Interviewer: A phenylalanine on one of the target's strands sits at the heart of this site. The target is a Terrabacteria intracellular protease/amidase: MKHRRYCFLPGADNWKDPMNGPIIEKAKQLLNAGGNVAAICGATLALGDAGLLDDRQHTSNSLEYLNLFSPSYKGAARYKNEKIVTDGNLITTGSAGAIELAREVIALLGLFAEETLEAWYNYFTSGDPKYFYAMMETLQDSNS

The starting design is a 76-residue minibinder: SLEELLEEMVEEFRAYKEEGIPPAFEVDEEDEDDEAERIYAAFKIQFVAEAHSGDPEAQLAKIRTMMEALEERLSQ

Backbone model:
Amino acid sequence: MKHRRYCFLPGADNWKDPMNGPIIEKAKQLLNAGGNVAAICGATLALGDAGLLDDRQHTSNSLEYLNLFSPSYKGAARYKNEKIVTDGNLITTGSAGAIELAREVIALLGLFAEETLEAWYNYFTSGDPKYFYAMMETLQDSNS
Amino acid sequence: SLEELLEEMVEEFRAYKEEGIPPAFEVDEEDEDDEAERIYAAFKIQFVAEAHSGDPEAQLAKIRTMMEALEERLSQ
């Protein structure tokens, strides 16, 4: 079966706790098989310790954050100081890139049409009600 | 249903906040014949992504308001 899937690893302070080992092992299996993983903030530390950032472009809260809190991390040469980094089947962000991560995953899964996605993003980043109504209009056009 | 989705999101957030269980989930790119299911999946992704970077209860309230408006319009 060839459905596009994402394993989404949200921010947490305890990703390196051994209780999370099975989830990190699943992320490793998915990435190695060409499956998709999205990780934010503290989840990037666990990926770094598991060696999953060494050969992939990625970001986090900062390079220093990875160097300090991910002791097995060897991926500095591929670190990008950007809000969100996508390298094929891996998307990474620091804590400040949460809505951008959601935007990218929603887009890649095709859950919103592009016009709907733009209105959604603008509404939830600005709070301006004109984008709320714009989003509603785009969804109405796809239905009767 | 919207109510079931919102209850899952609240419970998942509570487990994370109180028990330290990180909410990881898989989302499929299913060829959805139901636009409502795609919308629900998108808002779940948004909620889980933002739960740890701001005020998640405020975000859930905004999402609930938008989803309730969508369901009302679709039921017309």
């Amino acid at each position: 079966m060839k459905h596009r899937r994402y394993c989404f690893l949200p921010g947490a302070d305890n990703w390196k706790d051994p209780m999370n080992g099975p989830i990190i092992e699943k992320a490793k299996q998915l990435l190695n098989a060409g499956g998709n993983v999205a990780a934010i903030c503290g989840a990037t530390l666990a990926l770094g310790d598991a060696g999953l950032l060494d050969d992939r472009q990625h970001t986090s809260n900062s390079l220093e954050y990875l160097n300090l809190f991910s002791p097995s991390y060897k991926g500095a040469a591929r670190y990008k100081n950007e809000k969100i980094v996508t390298d094929g089947n891996l998307i990474t962000t620091g804590s400040a890139g949460a809505i951008e991560l959601a935007r990218e995953v929603i887009a890649l899964l095709g859950l919103f049409a592009e016009e709907t996605l733009e209105a959604w993003y603008n509404y939830f980043t600005s709070g301006d009600p004109k984008y709320f109504y714009a989003m509603m209009e785009t969804l109405q056009d796809s239905n009767s | 249903s919207l109510e079931e989705l919102l209850e899952e999101m609240v419970e998942e957030f509570r487990a994370y906040k109180e028990e330290g269980i990180p909410p990881a989930f898989e989302v499929d790119e299913e060829d959805e014949d139901d636009e409502a299911e795609r919308i629900y999946a998108a808002f779940k992704i948004q909620f889980v992504a933002e739960a740890h970077s701001g005020d998640p209860e405020a975000q859930l309230a905004k999402i609930r308001t938008m989803m309730e408006a969508l369901e009302e319009r679709l039921s017309q």

How do they meet?

Designer: Every structure and outcome here comes from computation, not experiment. The binder's strand pairs with the target's at Tyr6 and Phe8, while its second and third helices cover a hydrophobic patch around target Trp120, Phe124 and Met135. Each trial is compared with the parent sequence, the best design so far.

Interviewer: What happens when the binder takes Gln46Ile and Ala49Leu?

Designer: Predicted binding is reduced. In the second helix, Ile46 reaches target Ile106 but cannot keep glutamine's hydrogen bond to Trp120. Leu49 trades target Phe8 for Leu101 and Ala102. Either substitution could be responsible.

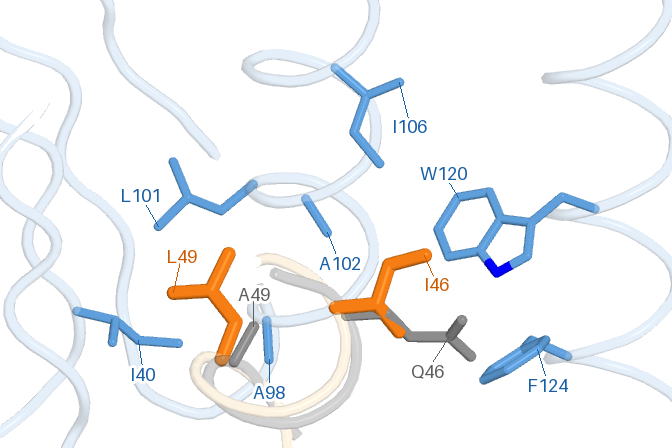
Gln46Ile and Ala49Leu near target Leu101, Ala102 and Trp120, with old side chains gray, new ones orange and target residues blue. The close-ups each come from a single predicted structure, whose polar contacts are dashed; the text counts only contacts that most of the models share.

Interviewer: And Ala24Gly, Ala41Val and Ile45Phe?

Designer: That design ranks lower. Gly24 lets go of target Ile23, while Val41 gains Leu111. Phe45 exchanges target Ala102 and Ile106 for Leu109 and Leu111, so the ring may fit poorly where isoleucine sits.

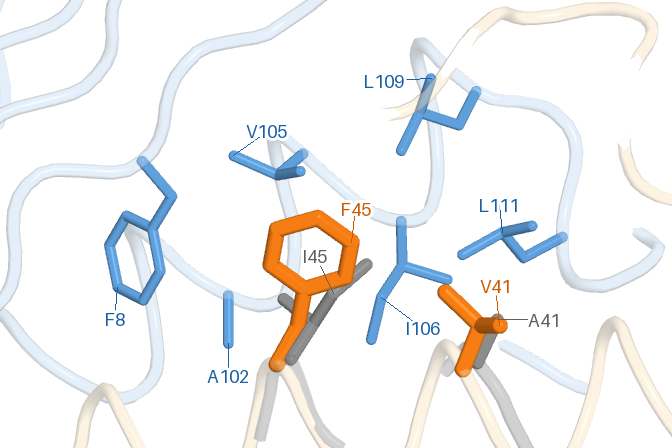
Ile45Phe and Ala41Val with target Phe8, Ala102, Ile106 and Leu111.

Interviewer: What about Tyr16Phe alone?

Designer: Predicted binding is essentially unchanged. Without its hydroxyl, this first-helix residue loses a hydrogen bond to the backbone of target Gly11, but adds contact with Pro10 and Trp15. The bond appears dispensable.

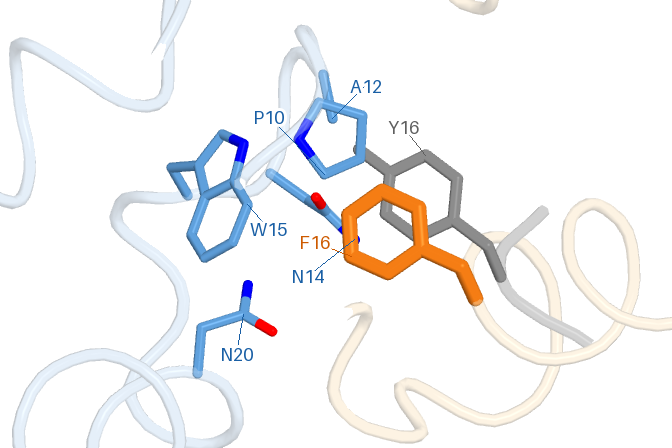
Tyr16Phe near target Pro10, Ala12 and Trp15, with the old binder laid onto the new pose.

Interviewer: How do Glu26Leu, Glu35Ala and Gln46Met fare?

Designer: They score below the parent sequence. Leu26, on the strand, gives up salt bridges to target Arg5 and Lys26. Ala35 and Met46 lose hydrogen bonds to target Ser142 and Trp120, respectively. New hydrophobic contacts apparently fail to compensate.

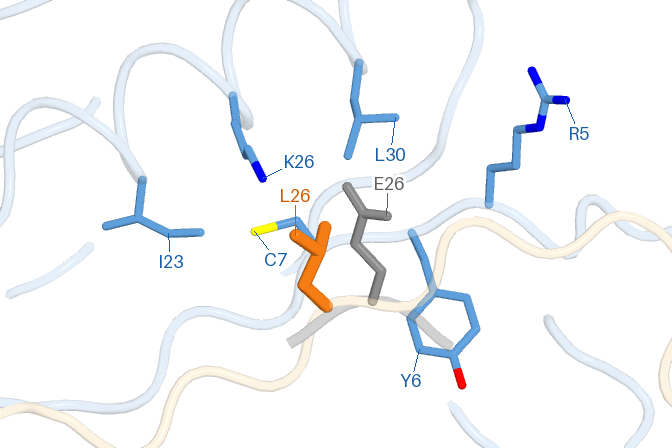
Glu26Leu among target Arg5, Cys7, Ile23 and Lys26.

Interviewer: Take Pro23Ile, Glu29Ala, Arg38Met and Ile39Tyr.

Designer: The design ranks about level. Ile23 and Met38 keep their target partners, Pro10 and Leu111. Ala29 swaps a salt bridge to target Arg4 for a backbone hydrogen bond, and Tyr39 adds Phe112 and Ser142. Gains and losses may cancel.

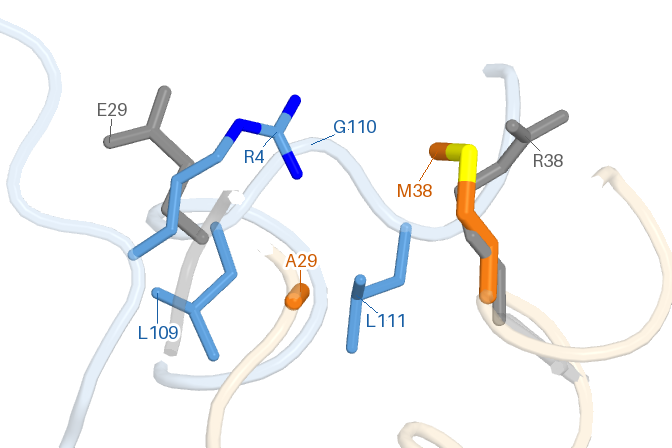
Glu29Ala and Arg38Met beside target Arg4, Leu109 and Leu111.

Interviewer: And Asp28Asn with Gln59Arg?

Designer: Predicted affinity is about the same. Asn28 still lies against target Arg5 without the salt bridge, suggesting that this charge pair matters little. Position 59 hardly reaches the target either way.

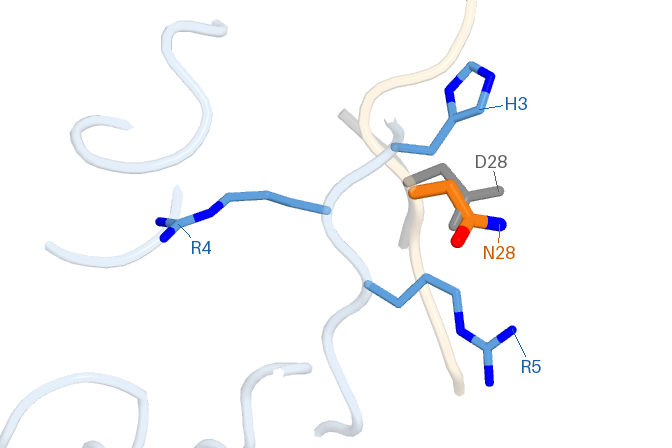
Asp28Asn next to target Arg4 and Arg5.

Interviewer: What do Pro22Leu, Glu32Leu and Glu35Gln do?

Designer: The design is predicted to bind better and becomes the parent sequence. Loop residue Leu22 keeps proline's target partners, Ala12, Trp15 and Asn20. Leu32 reaches target Leu111, where glutamate has no lasting contact, and Gln35 adds a hydrogen bond to the backbone of target Leu139. Extra hydrophobic cover may help, though no substitution is isolated.

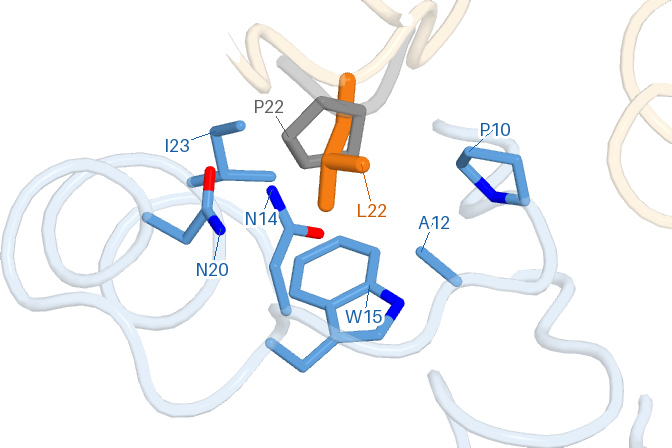
Pro22Leu against target Ala12, Trp15 and Asn20.

Interviewer: How about Leu70Ile?

Designer: It ranks higher and is carried forward. This third-helix position meets target Met136 and Leu139 before and after, so its own contacts don't explain the gain. The different branching may settle its neighbours, since binder Phe43 now touches target Trp120 and Arg73 bonds to the target backbone at Met136.

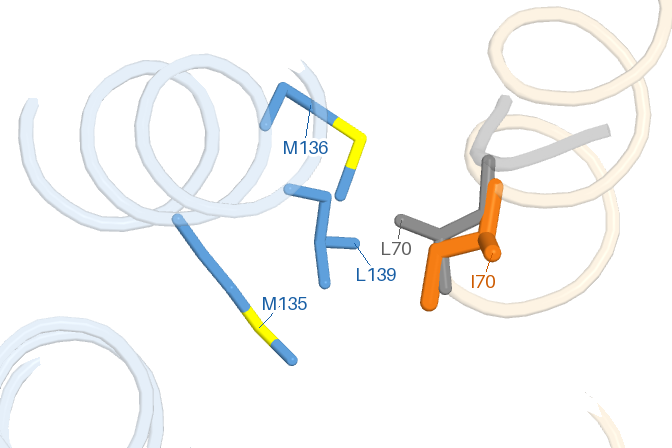
Leu70Ile with target Met135, Met136 and Leu139.

Interviewer: What of Leu32Asn, Ile39Leu and Leu74Phe?

Designer: Predicted affinity is lower. Leu39 and Phe74 both settle against target Leu139, but polar Asn32 only grazes Leu111, and binder Phe43 loses target Trp120. Those losses may outweigh the added packing.

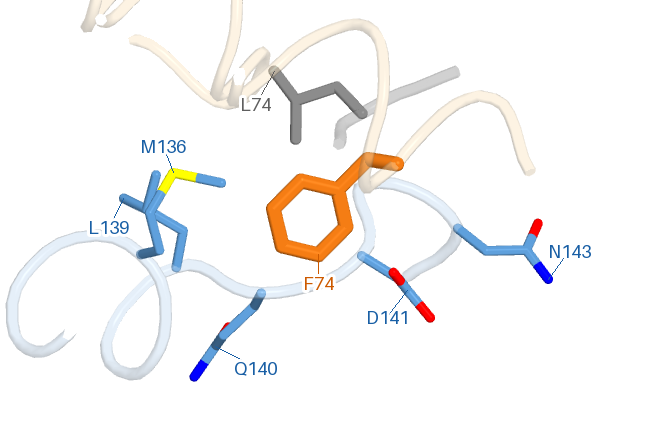
Leu74Phe near target Leu139 and Asp141.

Interviewer: Now Tyr16Phe, Val27Leu, Gln35Glu and Glu50Gln?

Designer: Predicted binding is improved, and all four enter the parent sequence. Leu27 keeps the backbone pairing with target Tyr6 while its longer side chain reaches Phe8. Phe16 stays on target Ala12, and positions 35 and 50 remain marginal. Since Tyr16Phe is neutral earlier, Leu27 is a plausible but unproven contributor.

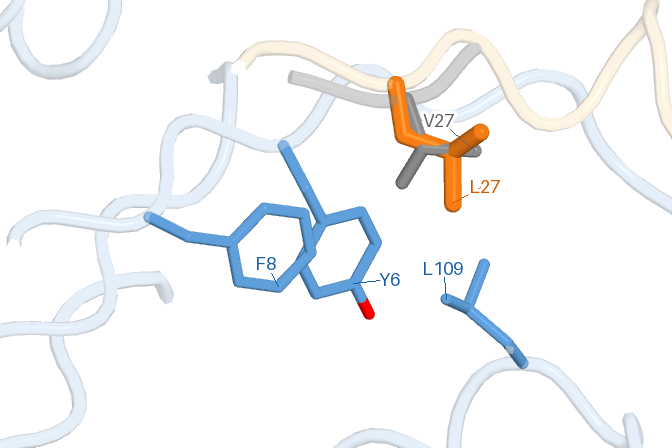
Val27Leu with target Tyr6, Phe8 and Leu109.

Interviewer: And Leu22Phe, Ala42Lys and Arg73Lys?

Designer: That design is predicted to bind far worse. Phe22 abandons target Trp15, Asn20 and Ile23 for Pro10, and Lys73 loses Gln140. Lys42 bonds to the target backbone at Leu111 but loses Ile106, bringing charge to a hydrophobic spot that probably suits alanine better.

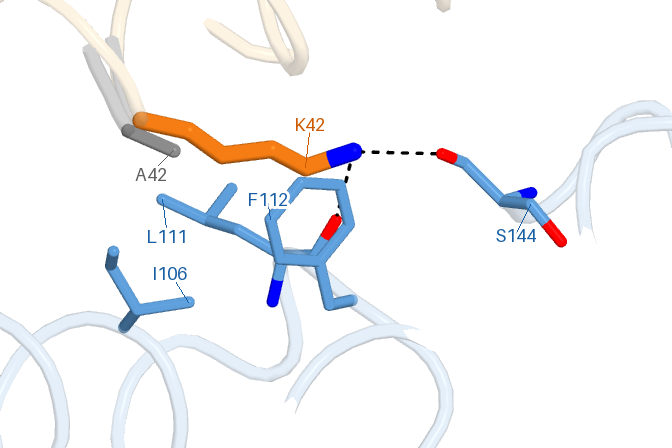
Ala42Lys beside target Ile106, Leu111 and Phe112.

Interviewer: What does Val48Ile do?

Designer: It scores below the parent sequence. Both side chains rest on target Phe8 and Pro10 from the second helix, so the contacts offer no explanation. Perhaps the extra carbon crowds a snug fit.

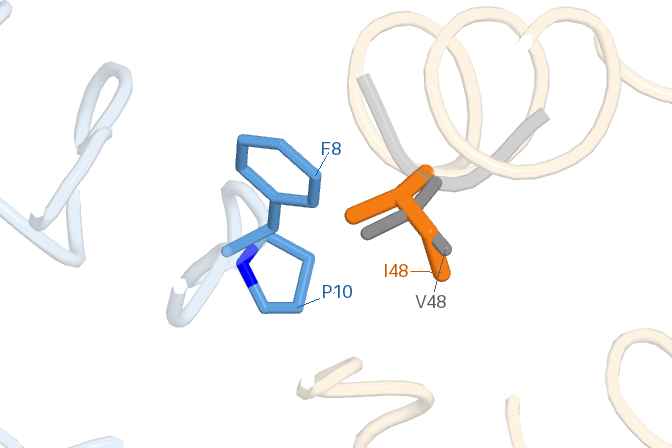
Val48Ile against target Phe8 and Pro10.

Interviewer: Consider Glu30His, Ile45Trp, Gln46Tyr and Leu70Trp's counterpart in the current parent sequence, Ile70Trp.

Designer: The design ranks far lower, and its placement is too uncertain to describe new contacts. In the parent sequence, positions 45, 46 and 70 sit against target Phe8, Trp120 and Met136, respectively. Three large rings might simply not fit.

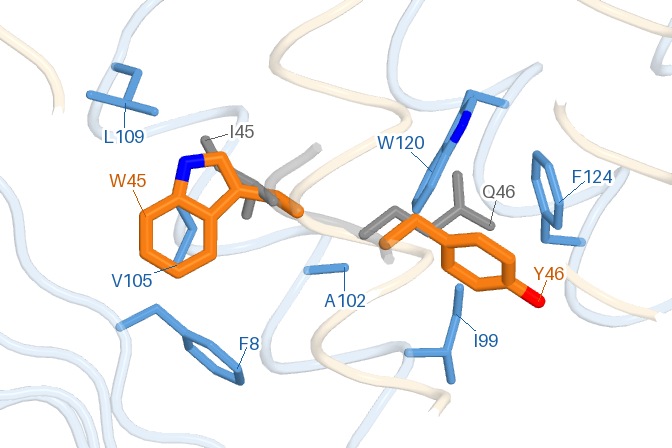
Ile45Trp and Gln46Tyr with target Phe8, Ala102, Trp120 and Phe124.

Interviewer: How about Glu19Asp, Ile21Leu, Leu22Gln and Ala49Gly?

Designer: Predicted binding is greatly reduced. Positions 19 and 21 are peripheral. Gln22 gains a hydrogen bond to target Asn14 but loses Ile23. Gly49 only brushes target Ala98, which alanine covers, and glycine may also loosen the helix.

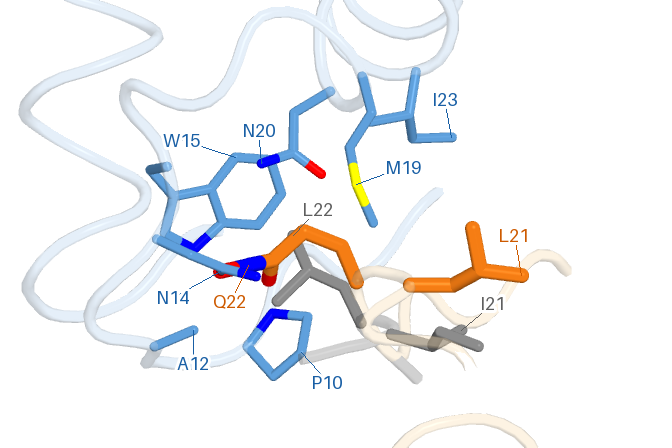
Leu22Gln and Ile21Leu near target Asn14, Trp15, Met19 and Ile23.

Interviewer: And Leu27His, Gln46Ile and Ala49Glu?

Designer: Predicted affinity is much lower. Strand pairing gives way: His27 loses its backbone bond to target Tyr6, and binder Phe25 loses its bond to Phe8. Ile46 again lacks the hydrogen bond to target Trp120, while Glu49 puts a charge among Phe8, Leu101 and Ala102.

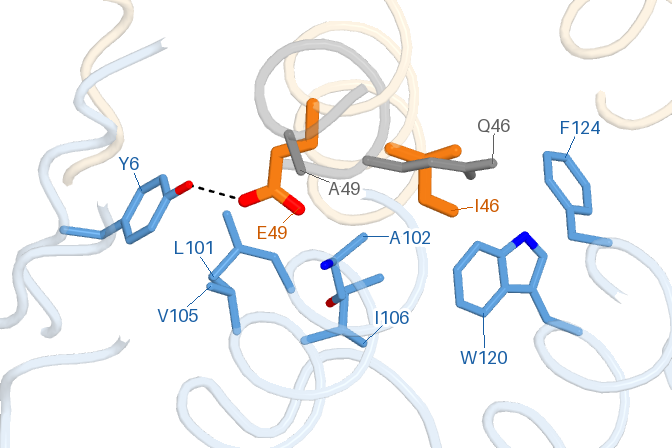
Gln46Ile and Ala49Glu with target Leu101, Ala102 and Trp120.

Interviewer: What happens with Ala41Val and Arg73His?

Designer: The ranking hardly moves. Val41 makes firmer contact with target Leu111. His73 stays against target Met136 and Gln140 but drops the hydrogen bond to Gln140. Either both matter little or they offset each other.

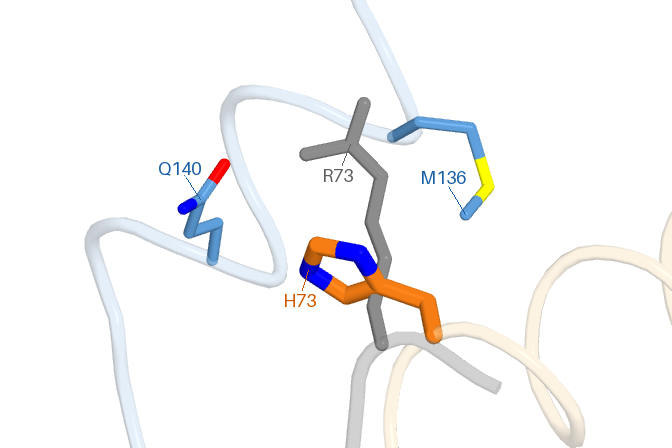
Arg73His beside target Met136 and Gln140.

Interviewer: And Ala49Glu by itself?

Designer: It scores far below the parent sequence. The contact shifts from target Ala98 to Leu101, and binder His52 loses its hydrogen bond to target Asp13. Burying a carboxylate in hydrophobic surroundings is the likely cost.

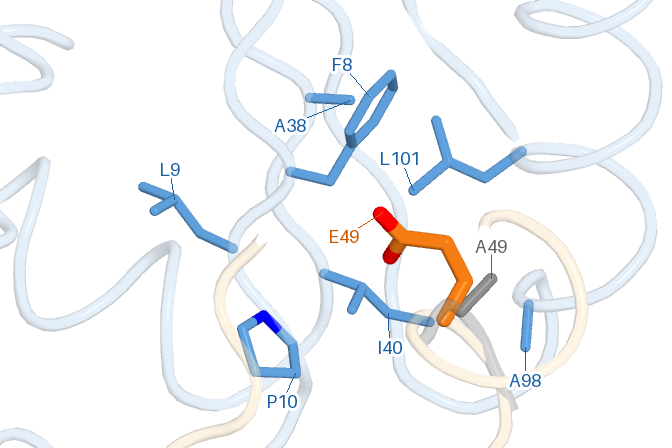
Ala49Glu among target Phe8, Ile40, Ala98 and Leu101.

Interviewer: What about Ala24Val with Ala49Val?

Designer: The pair ranks higher and joins the parent sequence. Loop residue Val24 rests on target Leu9 and Ile23, which alanine only skims. Val49 keeps target Ala98 and adds Ile40. Both seem to fill small gaps, though their shares cannot be separated.

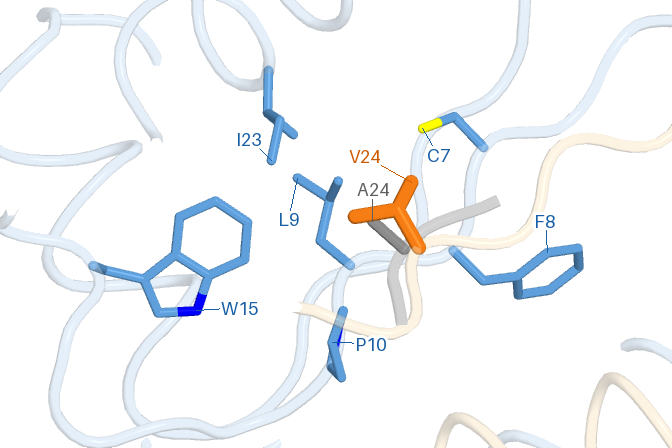
Ala24Val near target Leu9, Pro10 and Ile23.

Interviewer: And Gly20Asn, Ala42Trp and Phe43Lys?

Designer: Predicted binding is sharply reduced. Asn20 keeps the backbone bond to target Asn14, but Lys43 leaves Phe112, Phe124 and Met135. Trp42 reaches target Trp120 and Met135 while losing Leu111, apparently a poor replacement for the missing phenylalanine.

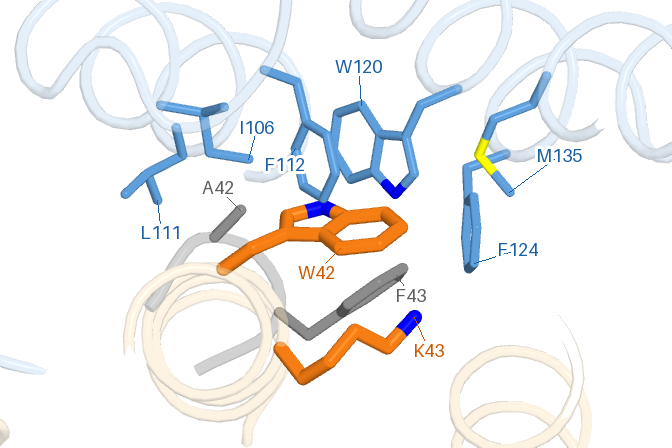
Ala42Trp and Phe43Lys with target Phe112, Trp120, Phe124 and Met135.

Interviewer: Which design comes out best overall?

Designer: The one carrying Tyr16Phe, Pro22Leu, Ala24Val, Val27Leu, Glu32Leu, Ala49Val, Glu50Gln and Leu70Ile, with position 35 back at glutamate. It ranks far higher than the start, with a confidently predicted interface: SLEELLEEMVEEFRAFKEEGILPVFELDEEDLDDEAERIYAAFKIQFVVQAHSGDPEAQLAKIRTMMEAIEERLSQ

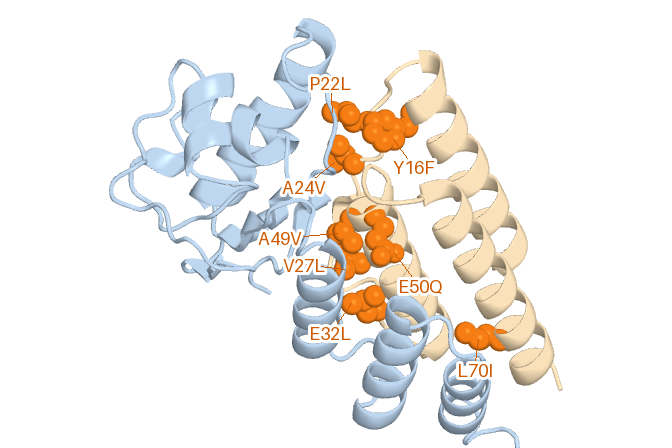
The final complex, with target pale blue, binder pale orange and side chains that differ from the start as orange spheres.

Interviewer: So what does this target want from a binder?

Designer: The predictions favor backbone pairing from binder Phe25 and Leu27 to target Phe8 and Tyr6, with Glu26 beside target Lys26. Around that strand they favor moderate aliphatic side chains: Leu22 on target Trp15, Val24 on Ile23 and Leu32 on Leu111.

In the binder's second helix, they favor small Ala42, aromatic Phe43 on the hydrophobic patch, Ile45 and Val48 over target Phe8, and compact Val49 against target Ile40 and Ala98. Every design replacing Gln46, the hydrogen-bond partner of target Trp120, ranks lower, although it is never changed alone. In the third helix, isoleucine is preferred to leucine at 70, against target Met136 and Leu139.

The clearest things to avoid are glutamate at binder position 49 and the larger isoleucine at 48. Lysine at 42 or 43 and large rings at 42, 45 or 46 also look unfavorable, though that evidence comes only from combined substitutions.